# Mutants of a minibinder against a Sordariales AA1-like domain-containing protein

The target is an AA1-like domain-containing protein from Sordariales.

Target sequence: MKTTSLFLTAGLLATSLATPLTPRADDKKIVAQEFDVSSFTAGCVPHGTQCSISFDVATNQMPFQTHCTFTGAPLGSSSLPDVGFAAGTCADKTINWSFRAVANGDAKPFAYEFALVDSEQSLAASKFFIAQAFPLVNAGSSYYQTFTGEGRFVVHGQE

Starting binder sequence: MKLLKKSKKLKIEEIVELIQQMNKEVFELEKIDPDLAKKMYKNAKKTIKKLLKLSDISVSDLKSEMDKKDIYLEDFEEE

Modelled complex:
Amino acid sequence: MKTTSLFLTAGLLATSLATPLTPRADDKKIVAQEFDVSSFTAGCVPHGTQCSISFDVATNQMPFQTHCTFTGAPLGSSSLPDVGFAAGTCADKTINWSFRAVANGDAKPFAYEFALVDSEQSLAASKFFIAQAFPLVNAGSSYYQTFTGEGRFVVHGQE
Amino acid sequence: MKLLKKSKKLKIEEIVELIQQMNKEVFELEKIDPDLAKKMYKNAKKTIKKLLKLSDISVSDLKSEMDKKDIYLEDFEEE
């Protein structure tokens, strides 16, 4: 039995069973296809009790960017925490995001998953960062994690 | 002899961990919005296929490794 069969099988086909031979062309015209992220920053304060993740984002169908931010306690002493979709909010309440470490068991993370959804435009997309984009920096008597990658990028949805 | 690349090659075990993370994310999103969860799953499968190609890992080797760990992934070709 497939546990992942919850994803796609009867649910997708059942919800679209009224669809005729082809999708309507206007559905493709109005469907957002990507998130354009800018000013992406993430990090924890040295010796502190706080980490933040912050960025601006728009879909290819939005006239303006929205600002998205999270502030919360570090994981352990100085590492970025996981952010689920409920906490991953934006000024535009139709956009939510997640940020999660990916590790093999108890090892240090080898990657981070950054995901975005827009509930009004029905768009979902994710990307992975390599762990080297979030180094743990020595600040003398402490360490803190920070993003050192390029803060502007596109997260592509499905075709 | 290898040039420095922007994208990192992954081990098969790392790709399996990404798939497990994908499954957890989609499962959580399904509780909120099943249509968005389906779109997230399709998007994540495309990303996994690209990573397999960049890492020179065959789909059959991936499926064999996933079977050892009782991890399920639907076929990449059919929805």
């Amino acid at each position: 039995m497939k546990t992942t069969s919850l994803f796609l099988t009867a649910g997708l086909l059942a919800t679209s069973l009224a669809t005729p031979l082809t999708p309507r062309a206007d559905d493709k015209k109005i469907v957002a296809q990507e998130f354009d992220v800018s000013s992406f920053t993430a990090g924890c304060v040295p010796h502190g009790t706080q980490c933040s993740i912050s960025f601006d984002v728009a879909t290819n169908q939005m006239p303006f960017q929205t600002h998205c931010t999270f502030t919360g306690a570090p994981l352990g002493s100085s590492s970025l925490p996981d952010v689920g979709f409920a906490a991953g909010t934006c000024a535009d309440k139709t956009i939510n995001w997640s940020f999660r470490a990916v590790a093999n068991g108890d090892a240090k993370p080898f990657a981070y998953e950054f995901a975005l959804v827009d509930s009004e435009q029905s768009l979902a997309a994710s990307k992975f960062f390599i762990a080297q984009a979030f180094p743990l920096v020595n600040a003398g008597s402490s360490y803190y994690q920070t993003f050192t990658g390029e803060g502007r990028f596109v997260v592509h949805g499905q075709e | 002899m290898k040039l420095l690349k922007k994208s990192k090659k992954l081990k098969i075990e790392e790709i399996v961990e990404l798939i497990q993370q994908m499954n957890k994310e989609v499962f959580e999103l399904e509780k909120i919005d099943p249509d968005l969860a389906k779109k997230m799953y399709k998007n994540a499968k495309k990303t996994i296929k690209k990573l397999l190609k960049l890492s020179d890992i065959s789909v059959s080797d991936l499926k064999s490794e996933m079977d050892k760990k009782d991890i399920y992934l639907e076929d990449f070709e059919e929805e």

All structures and binding outcomes here are computed predictions, with no experimental measurements behind them.

## 1. L36A

Binder Leu36, in helix 2, rests against target Val117, Ser119, Ser122 and Leu123. The L36A substitution sharply reduces predicted affinity, and the starting design remains the incumbent. The mutant has no reliably modelled binding mode. Alanine is probably too short to cover this partly hydrophobic patch, which suggests that the leucine is an anchor.

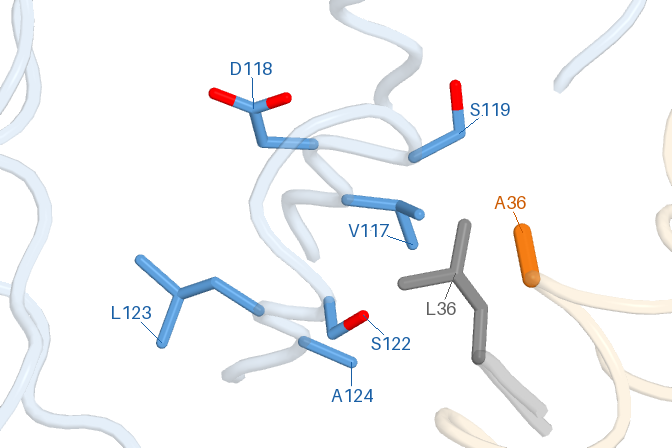
L36A beside target Val117, Ser119, Ser122 and Leu123, with the old side chain gray, the new one orange and target residues blue. The close-ups each come from a single predicted structure, whose polar contacts are dashed; the description keeps to bonds found in a majority of the models.

## 2. N23F/L51I

Binder Asn23, in helix 1, has no persistent target contact, and Leu51, in helix 2, only grazes target Phe128. Judged against the incumbent, the mutant's predicted hold on the target is looser, and it is dropped. Ile51 sits against target Phe128, while Phe23 stays out of the interface. These contacts do not explain the loss.

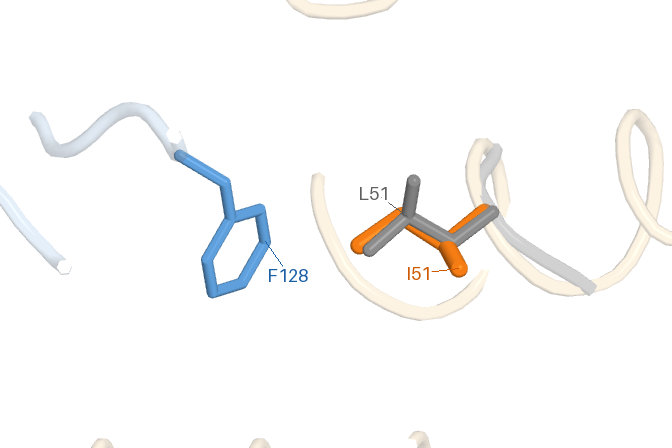
L51I and target Phe128, with the old binder overlaid on the new pose.

## 3. F27Y

Binder Phe27, in helix 1, makes no lasting contact with the target. Relative to the incumbent, F27Y makes the modelled interaction neither stronger nor weaker, and it is not kept. Tyr27 likewise finds no steady partner, so its hydroxyl probably has little to add. Binder Asn43 loses contact with target Ala125 at no evident cost.

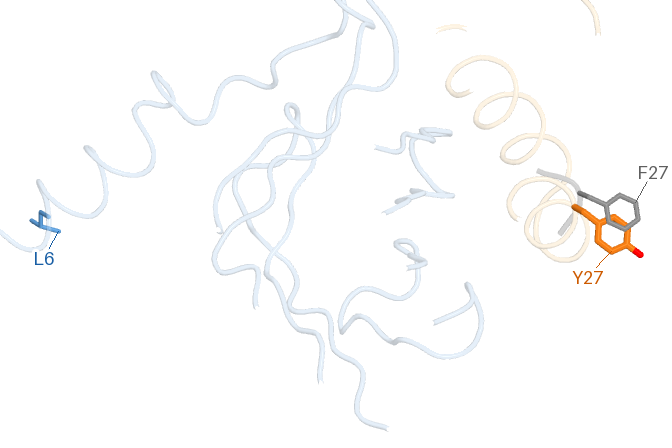
F27Y, shown with target Leu6.

## 4. K5D/I32M

Neither binder Lys5, in the N-terminal loop, nor Ile32, in helix 1, touches the target consistently. With K5D/I32M, predicted affinity rises, and the mutant becomes the incumbent. Met32 reaches target Phe85, Asp5 brushes target Ile130, and binder Leu3 gains contact with target Phe128. Methionine's long, flexible side chain plausibly suits the aromatic ring, although the gain cannot be assigned to either mutation.

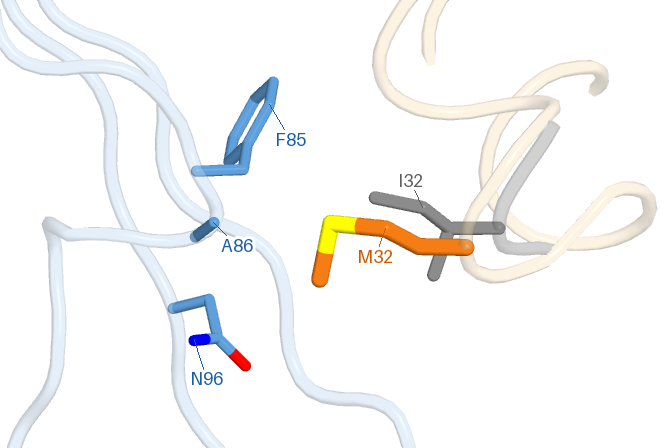
I32M with target Phe85, Ala86 and Asn96.

## 5. K8E

Binder Lys8, in the N-terminal loop, lies against target Ile130. Once K8E is introduced, the design is predicted to bind more tightly, and the mutation is carried forward.

Glu8 keeps the same neighbor, but the loop rearranges. Binder Met1 meets target Phe153, and binder Lys2 forms a backbone-to-backbone hydrogen bond with target Ile130. Contacts from binder Leu3 to target Phe128 and binder Glu25 to target Phe85 lapse. The charge reversal may help this lysine-rich loop settle along the target strand.

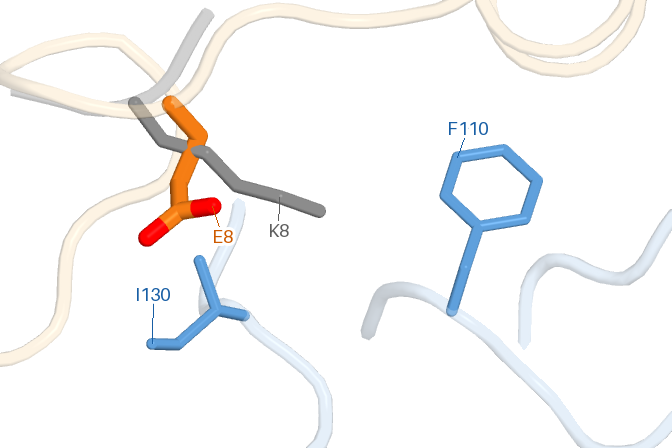
K8E with target Phe110 and Ile130.

## 6. M1F/E14P/E17K/N43Q

Binder Met1 touches target Phe129, Glu150 and Phe153. In helix 1, Glu14 contacts target Phe110, and Glu17 contacts target Ala103, Asn104 and Phe110. In helix 2, Asn43 touches target Ala125 and hydrogen-bonds to the backbone of target Ser126 and His156.

The combination greatly weakens predicted binding and is discarded. No dependable complex emerges. Proline could distort helix 1, and glutamine could overshoot the backbone partners of Asn43, but the causes cannot be separated.

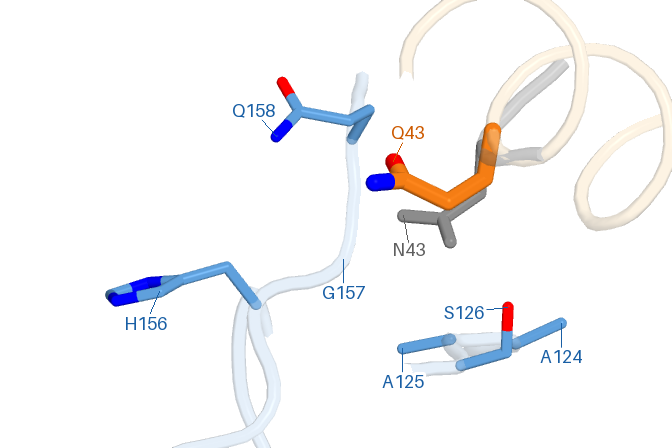
N43Q near target Ala125, Ser126 and His156, with the mutant overlaid on the earlier design's pose.

## 7. N43H

Binder Asn43 contacts target Ala125 and the backbone of target Ser126 and His156. The N43H substitution reduces predicted affinity and is not retained. His43 leans on target Ala125 and Ser126 and hydrogen-bonds to the latter, but the bond to His156 disappears. Binder Met1 also leaves target Phe153, and binder Lys2 loses its backbone bond to target Ile130. The cost may lie in these accompanying losses more than in the ring's local fit.

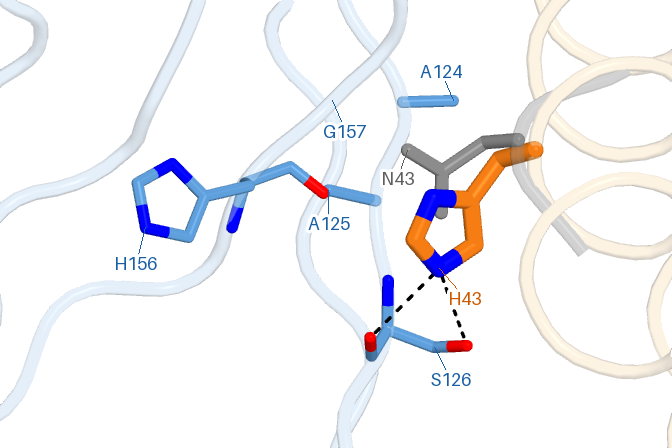
N43H with target Ala125, Ser126 and His156, the old binder overlaid on the new pose.

## 8. E14Q

Binder Glu14 lies against target Phe110. Compared with the incumbent, the E14Q mutant's computed hold is much looser, and it is set aside.

Gln14 hydrogen-bonds to the backbone of target Val102 and Lys108 and adds contacts with target Ala103 and Asn104. The whole binder shifts, and its Met1 and Lys2 lose their contacts with target Phe153 and Ile130, respectively. In this background, the new local bonds appear to come at the expense of the N-terminal attachment.

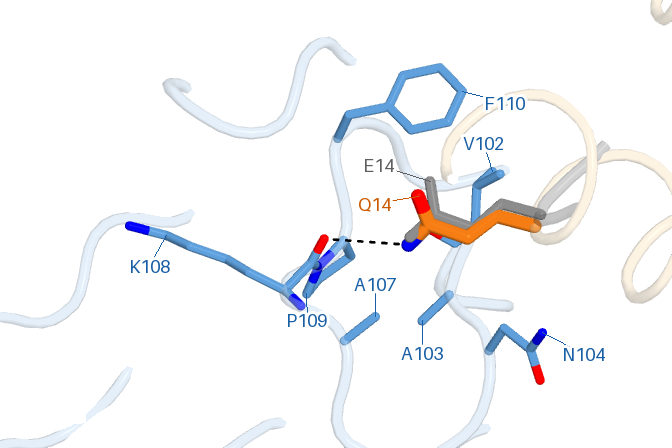
E14Q with target Val102, Asn104, Lys108 and Phe110, the old binder overlaid on the new pose.

## 9. E13D/E14R/E25Y

In binder helix 1, Glu13 skims target Asn104, and Glu14 touches target Phe110. Glu25 hydrogen-bonds to target Ser98 and forms a salt bridge with target Arg100, while lying close to the like charge of target Glu113.

Relative to the incumbent, these mutations make the predicted interaction far weaker, and none is kept. The mutant cannot be placed on the target with confidence. Tyrosine may crowd the polar site around residue 25, though the other mutations could also be responsible.

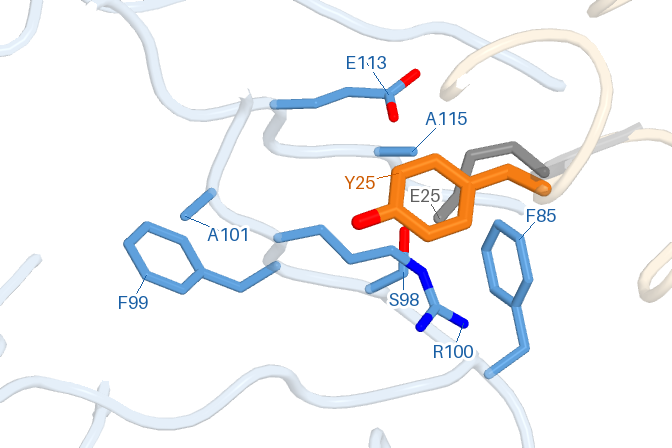
E25Y near target Ser98, Arg100 and Glu113, with the mutant overlaid on the earlier design's pose.

## 10. L3N/K6I/L51F

Binder Leu3 contacts target Lys127 and Phe129, whereas Lys6, in the same loop, and Leu51 have no steady partners in the incumbent. Predicted affinity goes up, making this mutant the new incumbent.

Ile6 and Phe51 both meet target Phe128, and Asn3 lightly touches target Ile130. The loop slides, so binder Leu4 takes over from Lys2 in the backbone bond to target Ile130 and also touches target Ala133 and Gly149. Added hydrophobic cover for target Phe128 is a plausible benefit of the set.

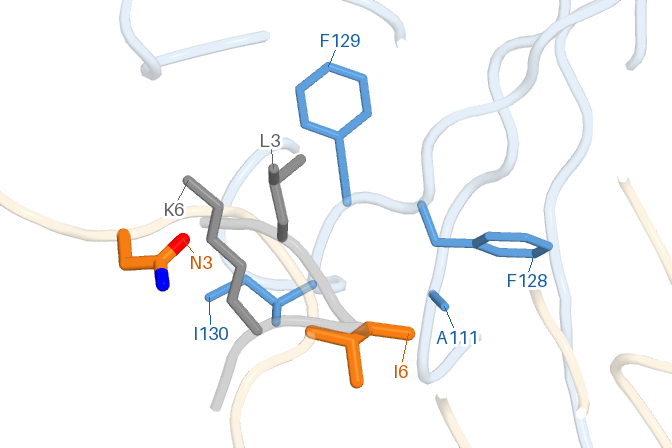
L3N and K6I with target Phe128, Phe129 and Ile130, the old binder overlaid on the new pose.

## 11. E14Q/N43H

Binder Glu14 touches target Phe110, and Asn43 now contacts target Ala125 and hydrogen-bonds to target Ser126. With both mutations introduced, the design is expected to bind about as tightly as before, so the incumbent stands.

Gln14 stays on target Phe110, His43 adds a bond to the target Ser126 backbone, and binder Ile6 gains a backbone bond with target Phe128. Each mutation lowered predicted affinity earlier, so the remodelled N-terminal loop may make the design more tolerant.

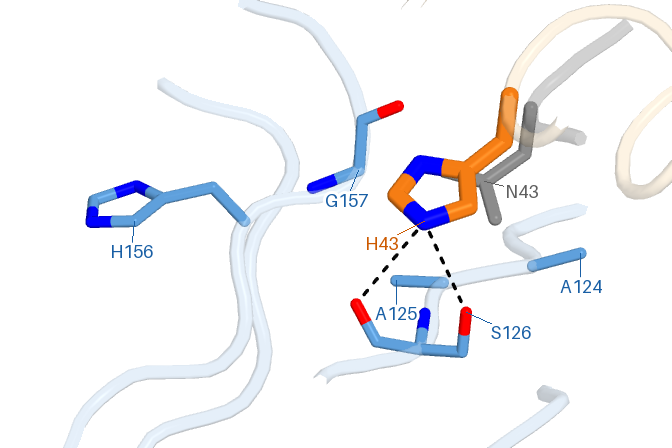
N43H with target Ala124, Ala125 and Ser126.

## 12. N43H

The same binder Asn43, next to target Ala125 and bonded to target Ser126, is here replaced alone. N43H leaves predicted binding essentially unchanged and is not adopted. His43 preserves those contacts and adds the bond to the target Ser126 backbone. Unlike in mutant 7, there is no bond to target His156 to give up and no loop contact is lost, which may explain the different result.

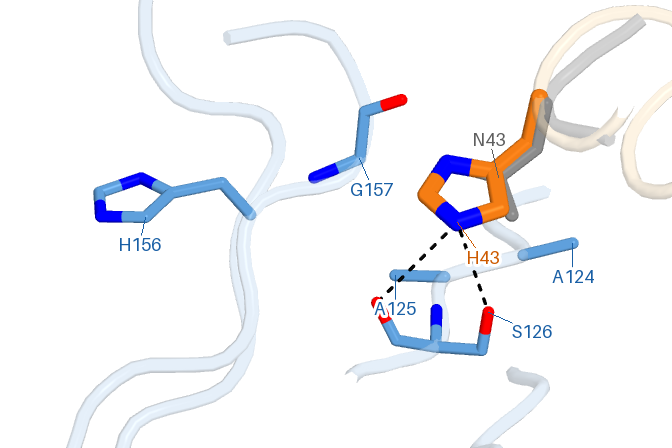
N43H with target Ala125, Ser126 and His156.

## 13. E14L

Binder Glu14 again starts against target Phe110. The E14L substitution greatly reduces predicted affinity and is rejected. Leu14 touches target Asn104 as well as Phe110, but binder Leu4 loses its backbone bond to target Ile130 and its contact with target Ala133. As in mutant 8, reaching toward target Asn104 coincides with a loosened N-terminal loop, which probably outweighs any hydrophobic gain.

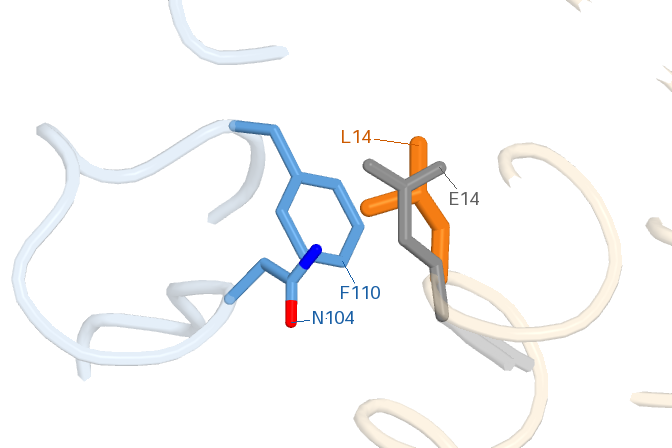
E14L with target Asn104 and Phe110, the old binder overlaid on the new pose.

## 14. E14K/L18K/N43L/K50E

Binder Glu14 touches target Phe110, and Leu18, in helix 1, nestles among target Val102, Phe110 and Phe128. Asn43 hydrogen-bonds to target Ser126, while Lys50, in helix 2, has no regular partner.

Judged against the incumbent, the mutant's predicted grip is far looser, and it is dropped. No credible pose is obtained. Lys18 would put a charge in a hydrophobic cluster, and the Leu43 side chain cannot hydrogen-bond. Both are plausible liabilities, but neither is tested alone.

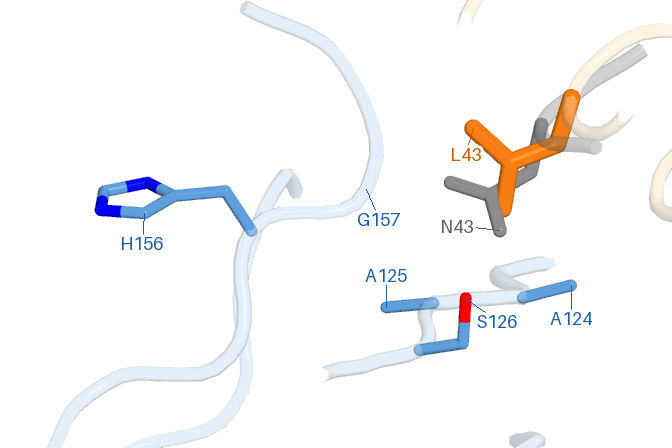
N43L near target Ala125 and Ser126, with the mutant overlaid on the earlier design's pose.

## 15. E17P

Binder Glu17 lies along target Ala103, Asn104 and Phe110. Relative to the incumbent, E17P makes the computed interaction weaker, and glutamate stays. Pro17 retains the first two neighbors but no longer reaches target Phe110. Its short reach and its lack of a backbone NH to support the helix are likely contributors.

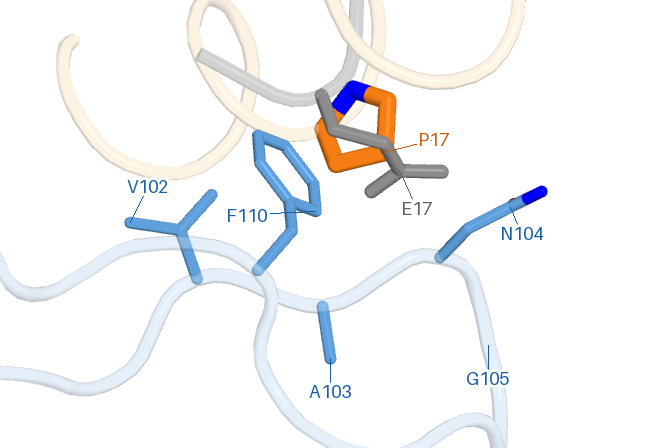
E17P with target Ala103, Asn104 and Phe110.

## 16. E25N

Binder Glu25 touches target Phe85, hydrogen-bonds to target Ser98 and pairs with target Arg100, close to the negative charge of target Glu113. With E25N, predicted affinity increases, and the mutant takes over as incumbent.

Asn25 keeps the target Phe85 contact and hydrogen-bonds to target Ser98, Arg100 and Glu113. Binder Gln21 also gains contact with target Glu113. A neutral amide both donates and accepts hydrogen bonds, so it can serve oppositely charged neighbors. Relief of the repulsion apparently outweighs the lost salt bridge.

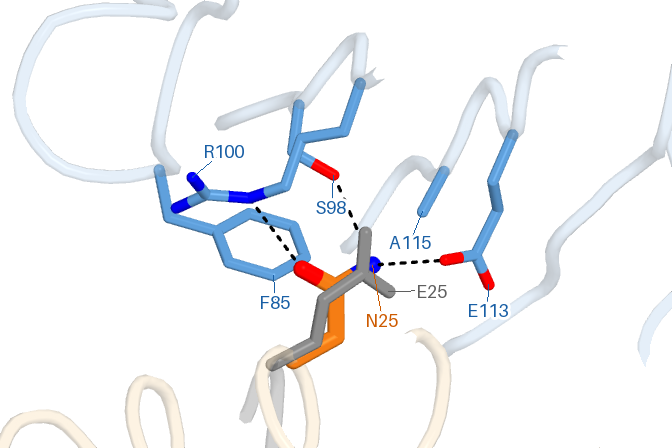
E25N with target Phe85, Ser98, Arg100 and Glu113.

## 17. E17L/E28P/K39Y

Binder Glu17 contacts target Ala103, Asn104 and Phe110. Glu28, in helix 1, touches target Gly84 and Phe85, hydrogen-bonds to the Phe85 backbone and forms a salt bridge with target Arg100. Lys39, in helix 2, bonds to the target Ser122 backbone.

Once these mutations are introduced, the design becomes a much weaker binder in the prediction, and the incumbent is retained. Leu17 keeps the same neighbors, but Pro28 disengages from the target, and Tyr39 touches target Ser122 without a hydrogen bond. The lost polar contacts and a proline within the helix probably contribute.

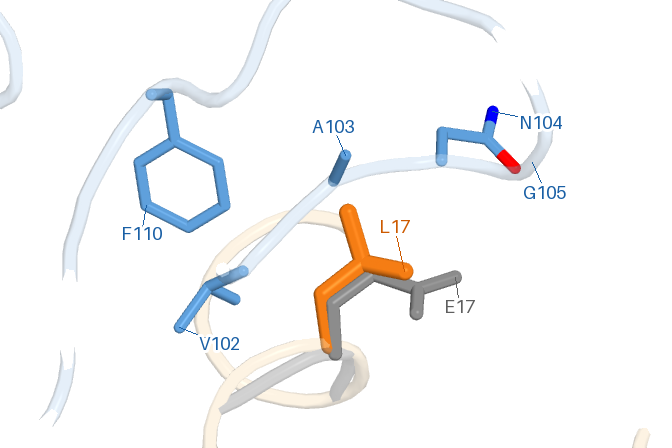
E17L with target Ala103, Asn104 and Phe110.

## 18. L4Q/E28P/M40Q/K46E

Binder Leu4 shares a backbone bond with target Ile130 and touches target Ala133 and Gly149, while Glu28 engages target Gly84, Phe85 and Arg100. In helix 2, Met40 contacts target Ala124, and Lys46 contacts target Gln158.

This set weakens predicted binding and is not carried forward. Gln4 preserves the backbone bond and adds one to the target Glu150 backbone, and Glu46 stays beside target Gln158. However, Pro28 again loses its partners, Gln40 makes only glancing contacts, and binder Asn43 trades its bond to target Ser126 for others. E28P is a suspect shared with mutant 17, though it is never isolated.

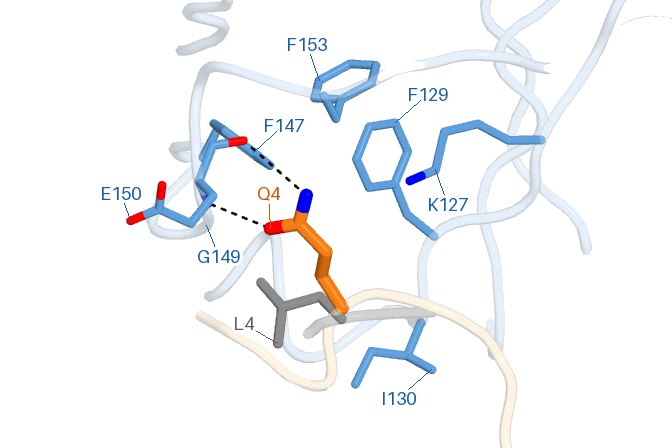
L4Q with target Phe129, Ile130, Gly149 and Glu150.

## 19. E14Q/L18I/Q21V/N43H

Binder Glu14 touches target Phe110, and Leu18 contacts target Val102, Phe110 and Phe128. Gln21, in helix 1, lies against target Arg100 and Val102 and hydrogen-bonds to target Glu113. Asn43 bonds to target Ser126.

Together, the substitutions enhance predicted affinity, and all are kept. Gln14 remains on target Phe110, Ile18 on target Phe110 and Phe128, and Val21 on target Arg100 and Val102. His43 rests on target Ala125 and bonds to the Ser126 backbone. The loop moves again, with binder Leu4 giving up its bond to target Ile130 as binder Lys2 and Asn3 reach target His156 and Ser126, respectively.

Because E14Q/N43H was neutral in an earlier background, the branched residues at 18 and 21 may supply a better fit, but no mutant confirms this.

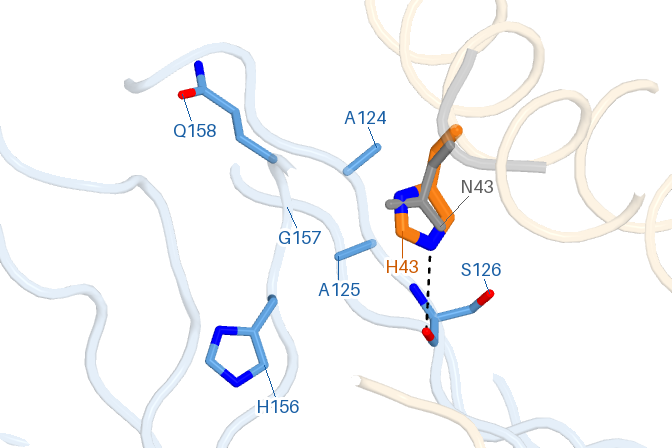
N43H with target Ala125, Ser126, His156 and Gln158.

## Final design

Mutant 19 is the best design overall. It carries L3N/K5D/K6I/K8E/E14Q/L18I/Q21V/E25N/I32M/N43H/L51F, has a confidently modelled interface and is predicted to bind far more strongly than the starting design.

Final binder sequence: MKNLDISEKLKIEQIVEIIQVMNKNVFELEKMDPDLAKKMYKHAKKTIKKFLKLSDISVSDLKSEMDKKDIYLEDFEEE

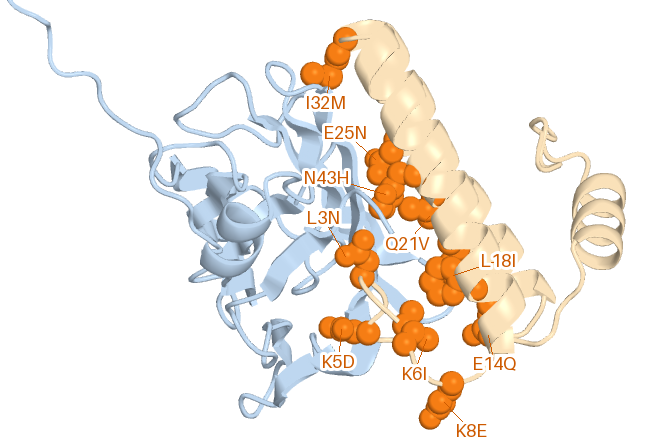
The final complex, with the target pale blue, the binder pale orange and side chains that differ from the start as orange spheres.

## What the predictions favor

The predictions favor hydrophobic cover for the target's exposed nonpolar residues. Binder Leu4, Ile18, Met22, Thr47 and Phe51 surround target Phe128, while Ile18 and Val21 cover target Phe110 and Val102, respectively. Binder Leu29 and Met32 meet target Phe85, and position 36 needs leucine-like bulk beside target Val117.

Polar sites call for matched partners. A neutral amide at binder position 25 suits target Ser98, Arg100 and Glu113, while binder Glu28 supplies a salt bridge to Arg100. Position 43 accepts asparagine or, depending on the background, histidine, both of which bond to target Ser126. The N-terminal loop is favored lying along the target strand, where binder Asn3 and Asp5 finally make backbone bonds with target Phe128 and Asp5 pairs with target Lys127.

The predictions argue against alanine at binder position 36, leucine at 14, proline at 17 and a negative charge at 25. Proline at 28 and lysine at 18 are also suspect, though only from combined mutants. Position 14 tolerates glutamine only in some backgrounds, and local gains there appear unhelpful when the N-terminal loop loses its attachment.